# Substitutions in a minibinder against ribosomal protein uS8m

The target is the small ribosomal subunit protein uS8m from saccharomyceta.

Target sequence: MSLVLLSHVCSHLQNTTRARLDQTSIPSTRQLLLISLLLQSSGLISSVTRGNTEGPDETYTPTTQANIATRRLWLGLKYYDNQPVMSRLQMVSKPTKRVFMGVTGLKELVMGRDTEYIKGLGPGEVLVMSTDRGIMEAREAVQRLMGGQLLCRVS

Starting binder: HDDDELSREILERLVEQVSNAPNPDLFFAYLEILIEYLLEIFENRDSSSPEFRREIRERLEAFWEQVEREFGGDPEFESLRRAYRKLMKVL

Predicted starting complex, target first:
């Protein structure tokens, strides 16, 4: 996972929700697809589809090597009572300093307790992780008894 | 600890999205994403309980029978059929 790319995506998503856009796009990579689906399942965004730089596909277009460079993930943004549902996206690991945490620390973190110099998660906050078994949320990682790299937190 | 609760939540939302697709183009688009998600879970992870794999296989097989009846003759369906066959090899 490119942490530089993820950092740009986090900033972009935060900027677009603050601007009250209905939808926005990010690069269509496997890892960003997984992160997007995680955000959708957590209720932070409404939809994940594919399209090009101009907008979501109007007719189904299979993703191929011929078109991969122009493909985008289109995310539906959510608002409640005039406030963004997804309001903050914050990198935990940076290209210059990667942050890892084991199961014991993660258990504390998901319960809302500060541990290993990382603030505990707030209510409804999602912690995106990279583990040996792929991208997953911190609570899933704890359930599977695995640690990994902390990527970003989203609330 | 045997329960893949969050993976099930993503799966259930994807299945709902496919089921509620308002037209065939969105149906194929959402189905592509569902298959890609399942491939990522099972192909690149040495992982998941045998019970979860068996459950997903059974649900997918039942679902796919219906999809083939309804869309099997569509030329654009062939790429999805290839992806499905790849998925079934790793399940």
């Amino acid at each position: 996972m490119s942490l530089v790319l993820l950092s740009h995506v986090c900033s972009h998503l935060q900027n677009t929700t603050r601007a009250r856009l209905d939808q926005t796009s990010i690069p269509s990579t496997r890892q960003l697809l997984l992160i997007s689906l995680l955000l959708q399942s957590s209720g932070l965004i409404s939809s994940v589809t594919r399209g090009n730089t101009e907008g979501p596909d109007e007719t189904y277009t299979p993703t191929t090597q011929a078109n991969i460079a122009t493909r985008r993930l289109w995310l539906g943004l959510k608002y409640y009572d005039n406030q963004p549902v997804m309001s903050r996206l914050q990198m935990v690991s940076k290209p210059t300093k990667r942050v890892f945490m084991g199961v014991t620390g993660l258990k504390e973190l998901v319960m809302g307790r500060d541990t290993e110099y990382i603030k505990g998660l707030g209510p409804g906050e999602v912690l995106v992780m990279s583990t040996d078994r792929g991208i997953m949320e911190a609570r899933e990682a704890v359930q599977r008894l695995m640690g990994g790299q902390l990527l970003c937190r989203v609330s | 600890h045997d329960d893949d609760e969050l993976s099930r939540e993503i799966l259930e939302r994807l299945v709902e999205q496919v089921s509620n697709a308002p037209n065939p183009d969105l149906f194929f688009a959402y189905l592509e994403i569902l298959i890609e998600y399942l491939l990522e879970i099972f192909e690149n992870r040495d992982s998941s309980s045998p019970e979860f794999r068996r459950e997903i296989r059974e649900r997918l097989e039942a679902f796919w029978e219906q999809v083939e009846r309804e869309f099997g003759g569509d030329p654009e369906f062939e790429s999805l059929r290839r992806a499905y066959r790849k998925l079934m090899k790793v399940l």

All structures and binding outcomes here are computational predictions, and none has been measured in an experiment.

## E to R at position 5 and D to I at position 46

When these substitutions enter the starting binder, predicted binding improves. Before and after, position 5 in helix 1 only grazes the target's Q143, and loop position 46 only grazes its R133. Elsewhere, binder S79 gains packing against target P62. Binder R45 loses its hydrogen bonds to the backbone of target R133 and I135, but also escapes the like charge of target R144.

Relief of that repulsion may help, though neither substitution can be credited alone. This mutant becomes the parent, the design on which further substitutions are made and against which they are judged.

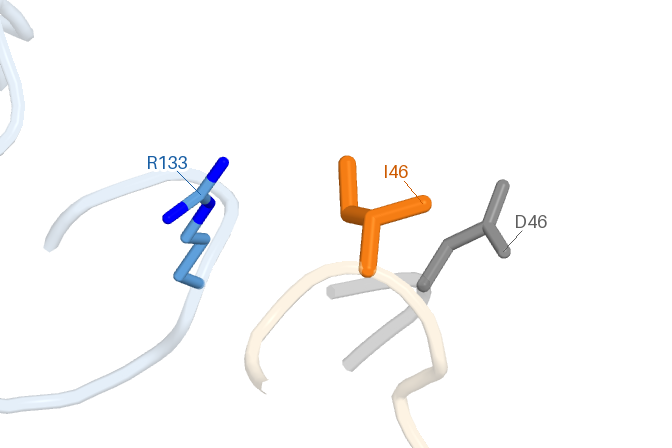
D to I at position 46 beside target R133, with the old side chain in gray, the new one in orange and the target in blue. The close-ups each come from a single predicted structure, whose polar contacts are dashed; the text follows the consensus of the predictions, so the two can differ.

## F to L at position 28 and Y to S at position 30

This pair is expected to lower affinity sharply. In the parent's helix 2, F28 rests against the target's Y60 and Y30 against its T49. The mutant cannot be placed reliably on the target, so its contacts are unknown. Both aromatic rings are gone, and serine in particular offers little surface to replace one. The parent is kept.

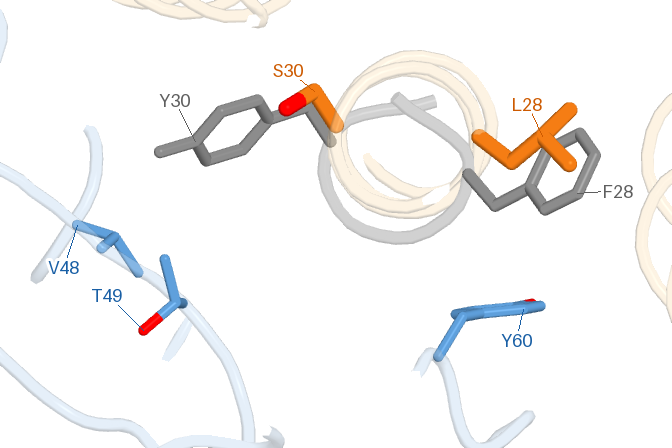
F to L at position 28 and Y to S at position 30, with the mutant laid onto the parent's pose near target V48, T49 and Y60.

## L to M at position 14 and L to V at position 80

Carrying these substitutions, the binder forms a much weaker predicted interaction than the parent. M14 in helix 1 still packs against target L37, and V80 in helix 4 against target Y60, as the leucines do. Binder I10 shifts from target L37 to S41.

Flexible methionine or shorter valine may fit less snugly, but such modest contact changes do not explain so large a loss. Both leucines stay.

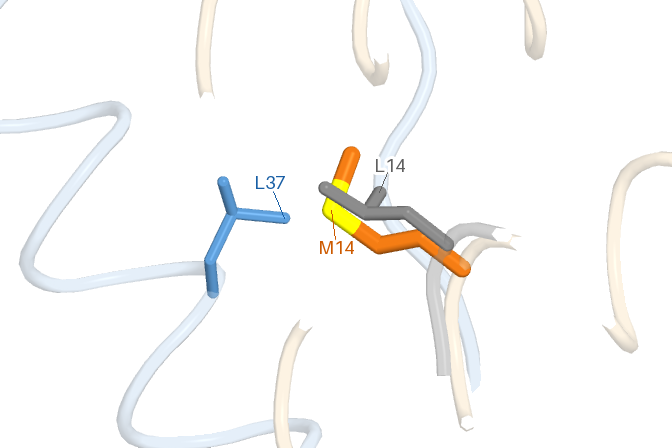
L to M at position 14, next to target L37.

## S to R at position 7 and A to V at position 29

With these substitutions, modelled binding is essentially unchanged. The parent's S7 in helix 1 hardly reaches target R144, whereas R7 forms a salt bridge with target E140 and sits near the positive charge of R144. In helix 2, V29 packs against target Y60, which alanine only brushes.

Binder Q17 gains a hydrogen bond to the backbone of target V48, and binder I46 settles against target R133, but binder I33 leaves target L37. Gains and costs may cancel, and the parent is retained.

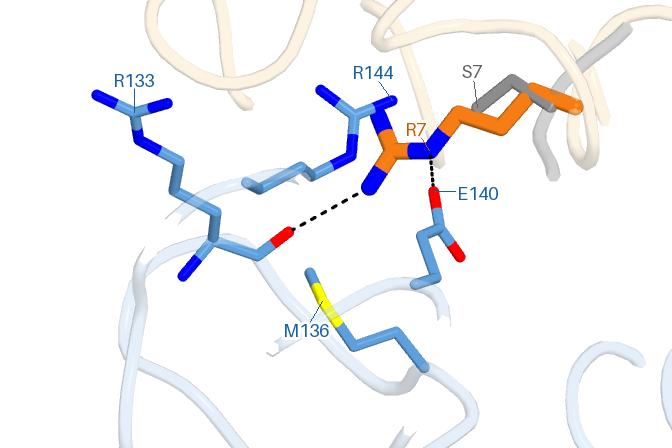
S to R at position 7, with target R133, M136, E140 and R144.

## L to H at position 6 and A to R at position 29

These substitutions are expected to reduce affinity greatly. Binder L6 in helix 1 packs against target E140, while H6 finds no stable partner. R29 reaches much farther than alanine, lying against target T49 and T59 and hydrogen bonding to the backbone of E58.

The binder shifts on the target. Its I33 gains packing against target R50, but its E32 loses hydrogen bonds to target Y60 and T63, and its D3 loses a backbone hydrogen bond to target R144. Position 29 may lack room for arginine, although the loss of L6 could also be responsible. Neither substitution is kept.

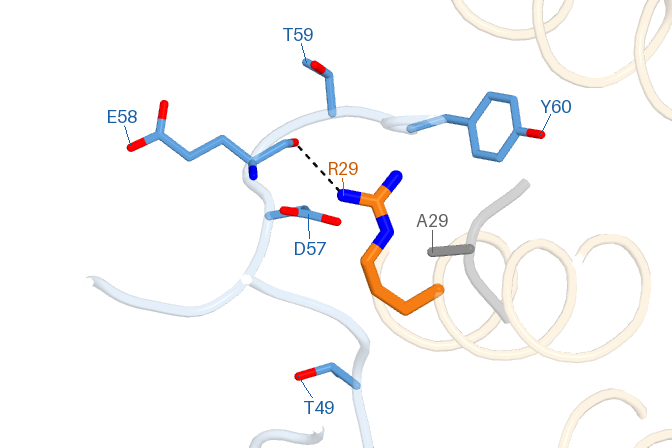
A to R at position 29, with target T49, D57, E58, T59 and Y60.

## E to I at position 40

With this substitution in helix 2, the modelled interaction is stronger than the parent's. Binder E40 packs against target R30 and L34 and forms a salt bridge with R30. Isoleucine gives up the bridge but keeps the packing, and binder I33 gains contact with target V48.

A nonpolar side chain probably suits the target's leucine and the hydrocarbon stem of its arginine, without the cost of stripping water from a charged group. This mutant becomes the parent.

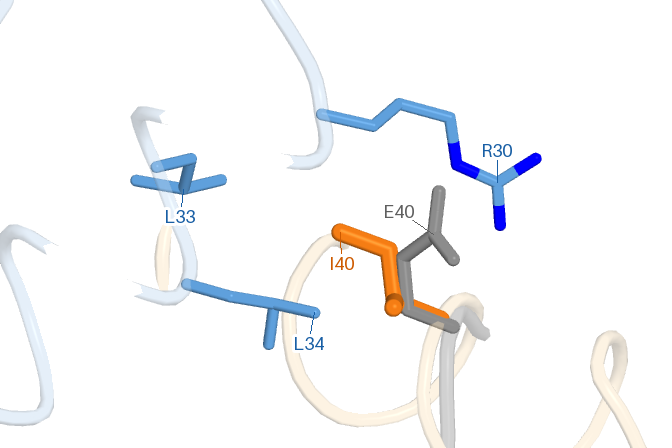
E to I at position 40, facing target R30, L33 and L34.

## D to N at position 4

When this substitution enters the loop before helix 1, predicted binding stays about the same. Binder D4 has no persistent target contact in this parent, and N4 merely skims target R144. The negative charge seems to contribute little here, and the parent stands.

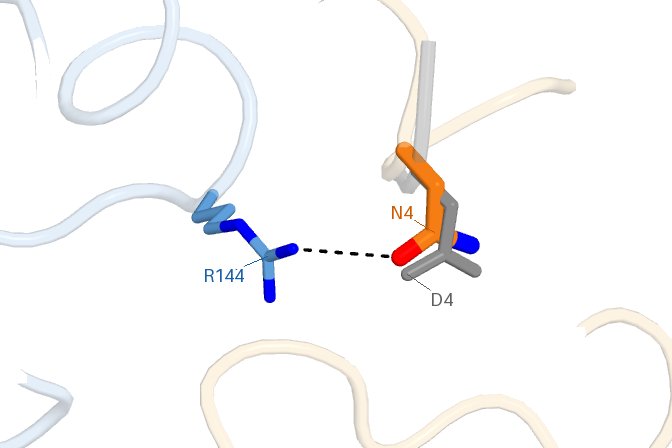
D to N at position 4, near target R144.

## R to K at position 5 and I to D at position 33

This pair is expected to cut affinity severely, and the mutant has no dependable modelled placement. In the parent, R5 only grazes target Q143, but I33 in helix 2 nestles against target L37, V48 and T49.

Lysine preserves the charge at a marginal position, whereas aspartate would bring a charge into a largely nonpolar patch. D33 is therefore the likelier cause, though it is not tested alone. The parent is kept.

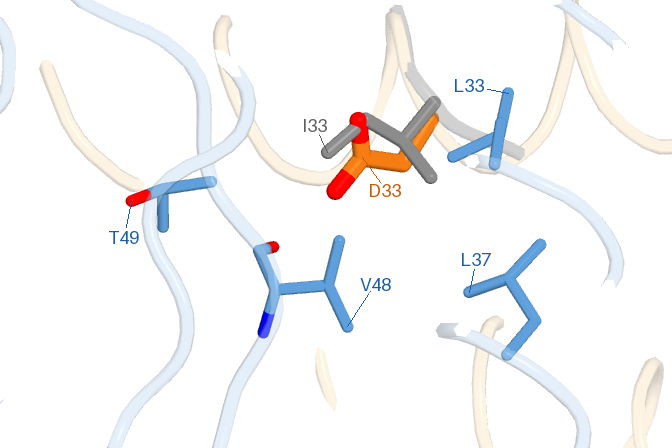
I to D at position 33, with the mutant laid onto the parent's pose near target L33, L37, V48 and T49.

## R to E at position 13 and F to L at position 28

Carrying these substitutions, the binder matches the parent in predicted strength. Position 13 in helix 1 touches target Q40 and S41 only lightly with either charge. L28 packs against target Y60 as phenylalanine does, while binder I33 loses contact with target V48.

Since L28 is tolerated here, the earlier large loss more likely comes from Y to S at position 30. The parent remains.

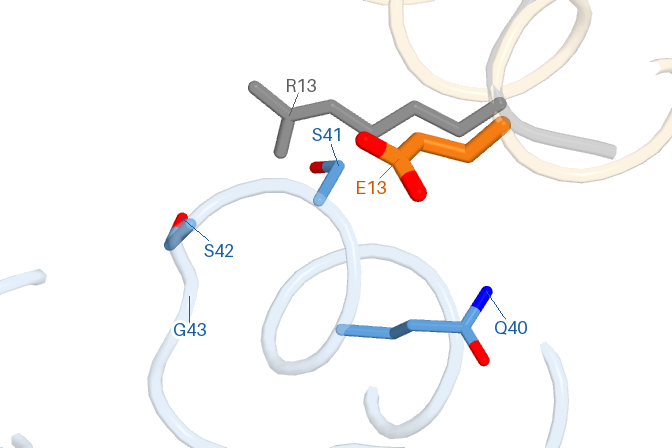
R to E at position 13, beside target Q40, S41, S42 and G43.

## D to H at position 2 and R to M at position 13

When these substitutions are introduced, computed binding improves. D2, near the binder's N-terminus, brushes target Q143, and H2 makes no lasting contact. M13 packs against target Q40 and S41, which arginine hardly reaches. Binder I33 again loses target V48.

A long, uncharged side chain may lie against this surface more readily than arginine or glutamate. That points to M13, although a contribution from H2 cannot be excluded. Both pass into the new parent.

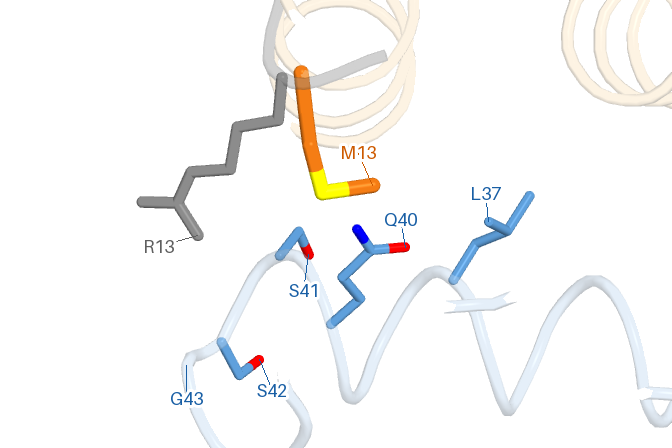
R to M at position 13, with target L37, Q40, S41, S42 and G43.

## M to S at position 13 and A to W at position 29

This pair is expected to weaken affinity considerably. Compared with methionine, S13 keeps target S41 but loses Q40. W29 replaces alanine's light touch on target Y60 with packing against T49, D57 and Y60. Binder F77 also meets target Y60, and binder S79 hydrogen bonds to the backbone of target T63, while binder D4 loses the salt bridge it makes with target R144 in this parent.

Added contacts need not mean a better fit. Position 29 seems to accept valine but not arginine or tryptophan, although each comes with another substitution that clouds the inference. The parent is retained.

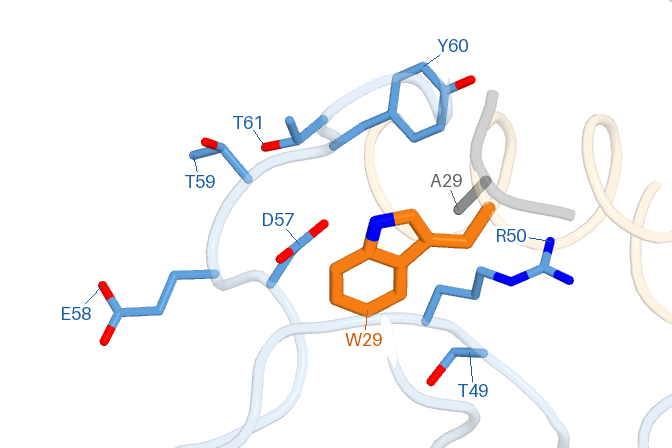
A to W at position 29, among target T49, R50, D57, E58, T59, Y60 and T61.

## F to W at position 28

With this substitution, the predicted interaction is on a par with the parent's. Tryptophan packs against target Y60 just as phenylalanine does. Together with the leucine result, this suggests that the site accepts hydrophobic side chains of several sizes. F28 stays.

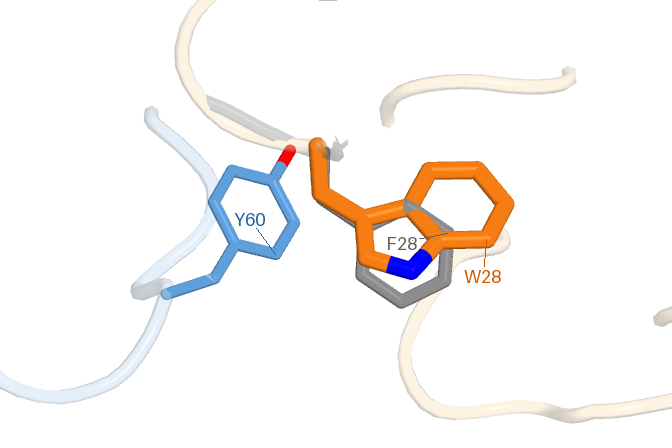
F to W at position 28, against target Y60.

## D to Q at position 4 and L to Y at position 80

When these substitutions enter the parent, modelled binding weakens. Binder D4 forms a salt bridge with target R144 and binder L80 packs against target Y60, but neither replacement holds a steady contact. Binder E32 also loses its hydrogen bond to target Y60.

Because removing the charge at position 4 is harmless in an earlier parent, suspicion falls on the bulkier Y80, which may disturb the fit around target Y60. Neither substitution is carried forward.

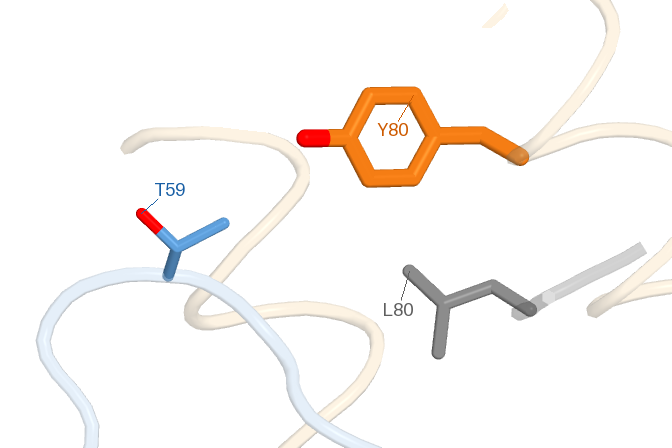
L to Y at position 80 near target T59, with the parent laid onto the mutant's pose.

## R to T at position 5

This substitution is expected to leave affinity intact. Threonine gives up arginine's faint contact with target Q143, and the salt bridge between binder D4 and target R144 disappears too. Neither contact appears essential, and the parent is unchanged.

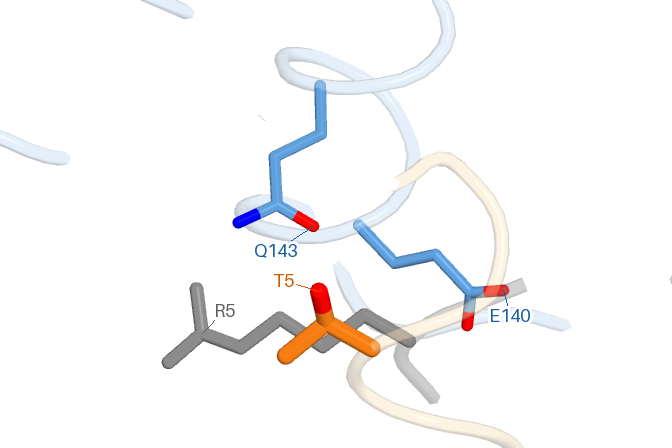
R to T at position 5, near target E140 and Q143.

## D to R at position 3 and I to M at position 40

Carrying these substitutions, the binder is predicted to hold the target about as well as the parent. Binder D3 makes a backbone hydrogen bond to target R144, whereas R3 only skirts target Q143 and R144. M40 keeps isoleucine's packing against target R30 and L34 and adds target L33. Either nonpolar residue seems to serve at position 40, and the parent is kept.

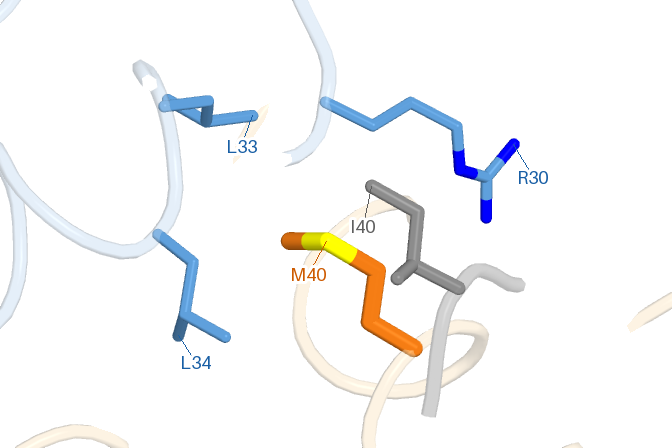
I to M at position 40, facing target R30, L33 and L34.

## The best design

The best design combines D to H at position 2, E to R at position 5, R to M at position 13, E to I at position 40 and D to I at position 46. Its interface is modelled with confidence, and it is predicted to bind far better than the starting binder.

Final sequence: HHDDRLSREILEMLVEQVSNAPNPDLFFAYLEILIEYLLIIFENRISSSPEFRREIRERLEAFWEQVEREFGGDPEFESLRRAYRKLMKVL

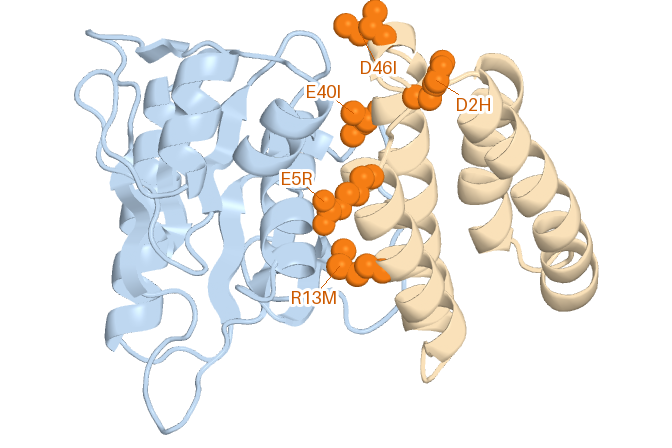
The final complex, with the target in pale blue, the binder in pale orange and side chains that differ from the start as orange spheres.

## What this target wants from a binder

The predictions favor nonpolar cover for the target's L34, L37 and T49, supplied by binder I10, L14, Y30, I33, Y37 and I40. At binder position 40, isoleucine or methionine suits the surface of target R30 and L34, and methionine appears to suit position 13 against target Q40 and S41. Target Y60 is a second anchor, met by a hydrophobic residue at binder position 28 and, preferably, leucine at position 80.

Polar contacts frame this packing in the final model, though they are not tested directly. Binder E32 and E36 pair with target R50, and binder E43 with target R30. Binder Q17 hydrogen bonds to target Q40, and binder D25 and E32 to target Y60.

With the caution that they come from paired substitutions, the predictions argue against a charge at binder position 33, a small polar residue at 30, a large side chain at 29, and replacing the leucines at 6, 14 and 80. Binder positions 3 to 5 appear much more forgiving.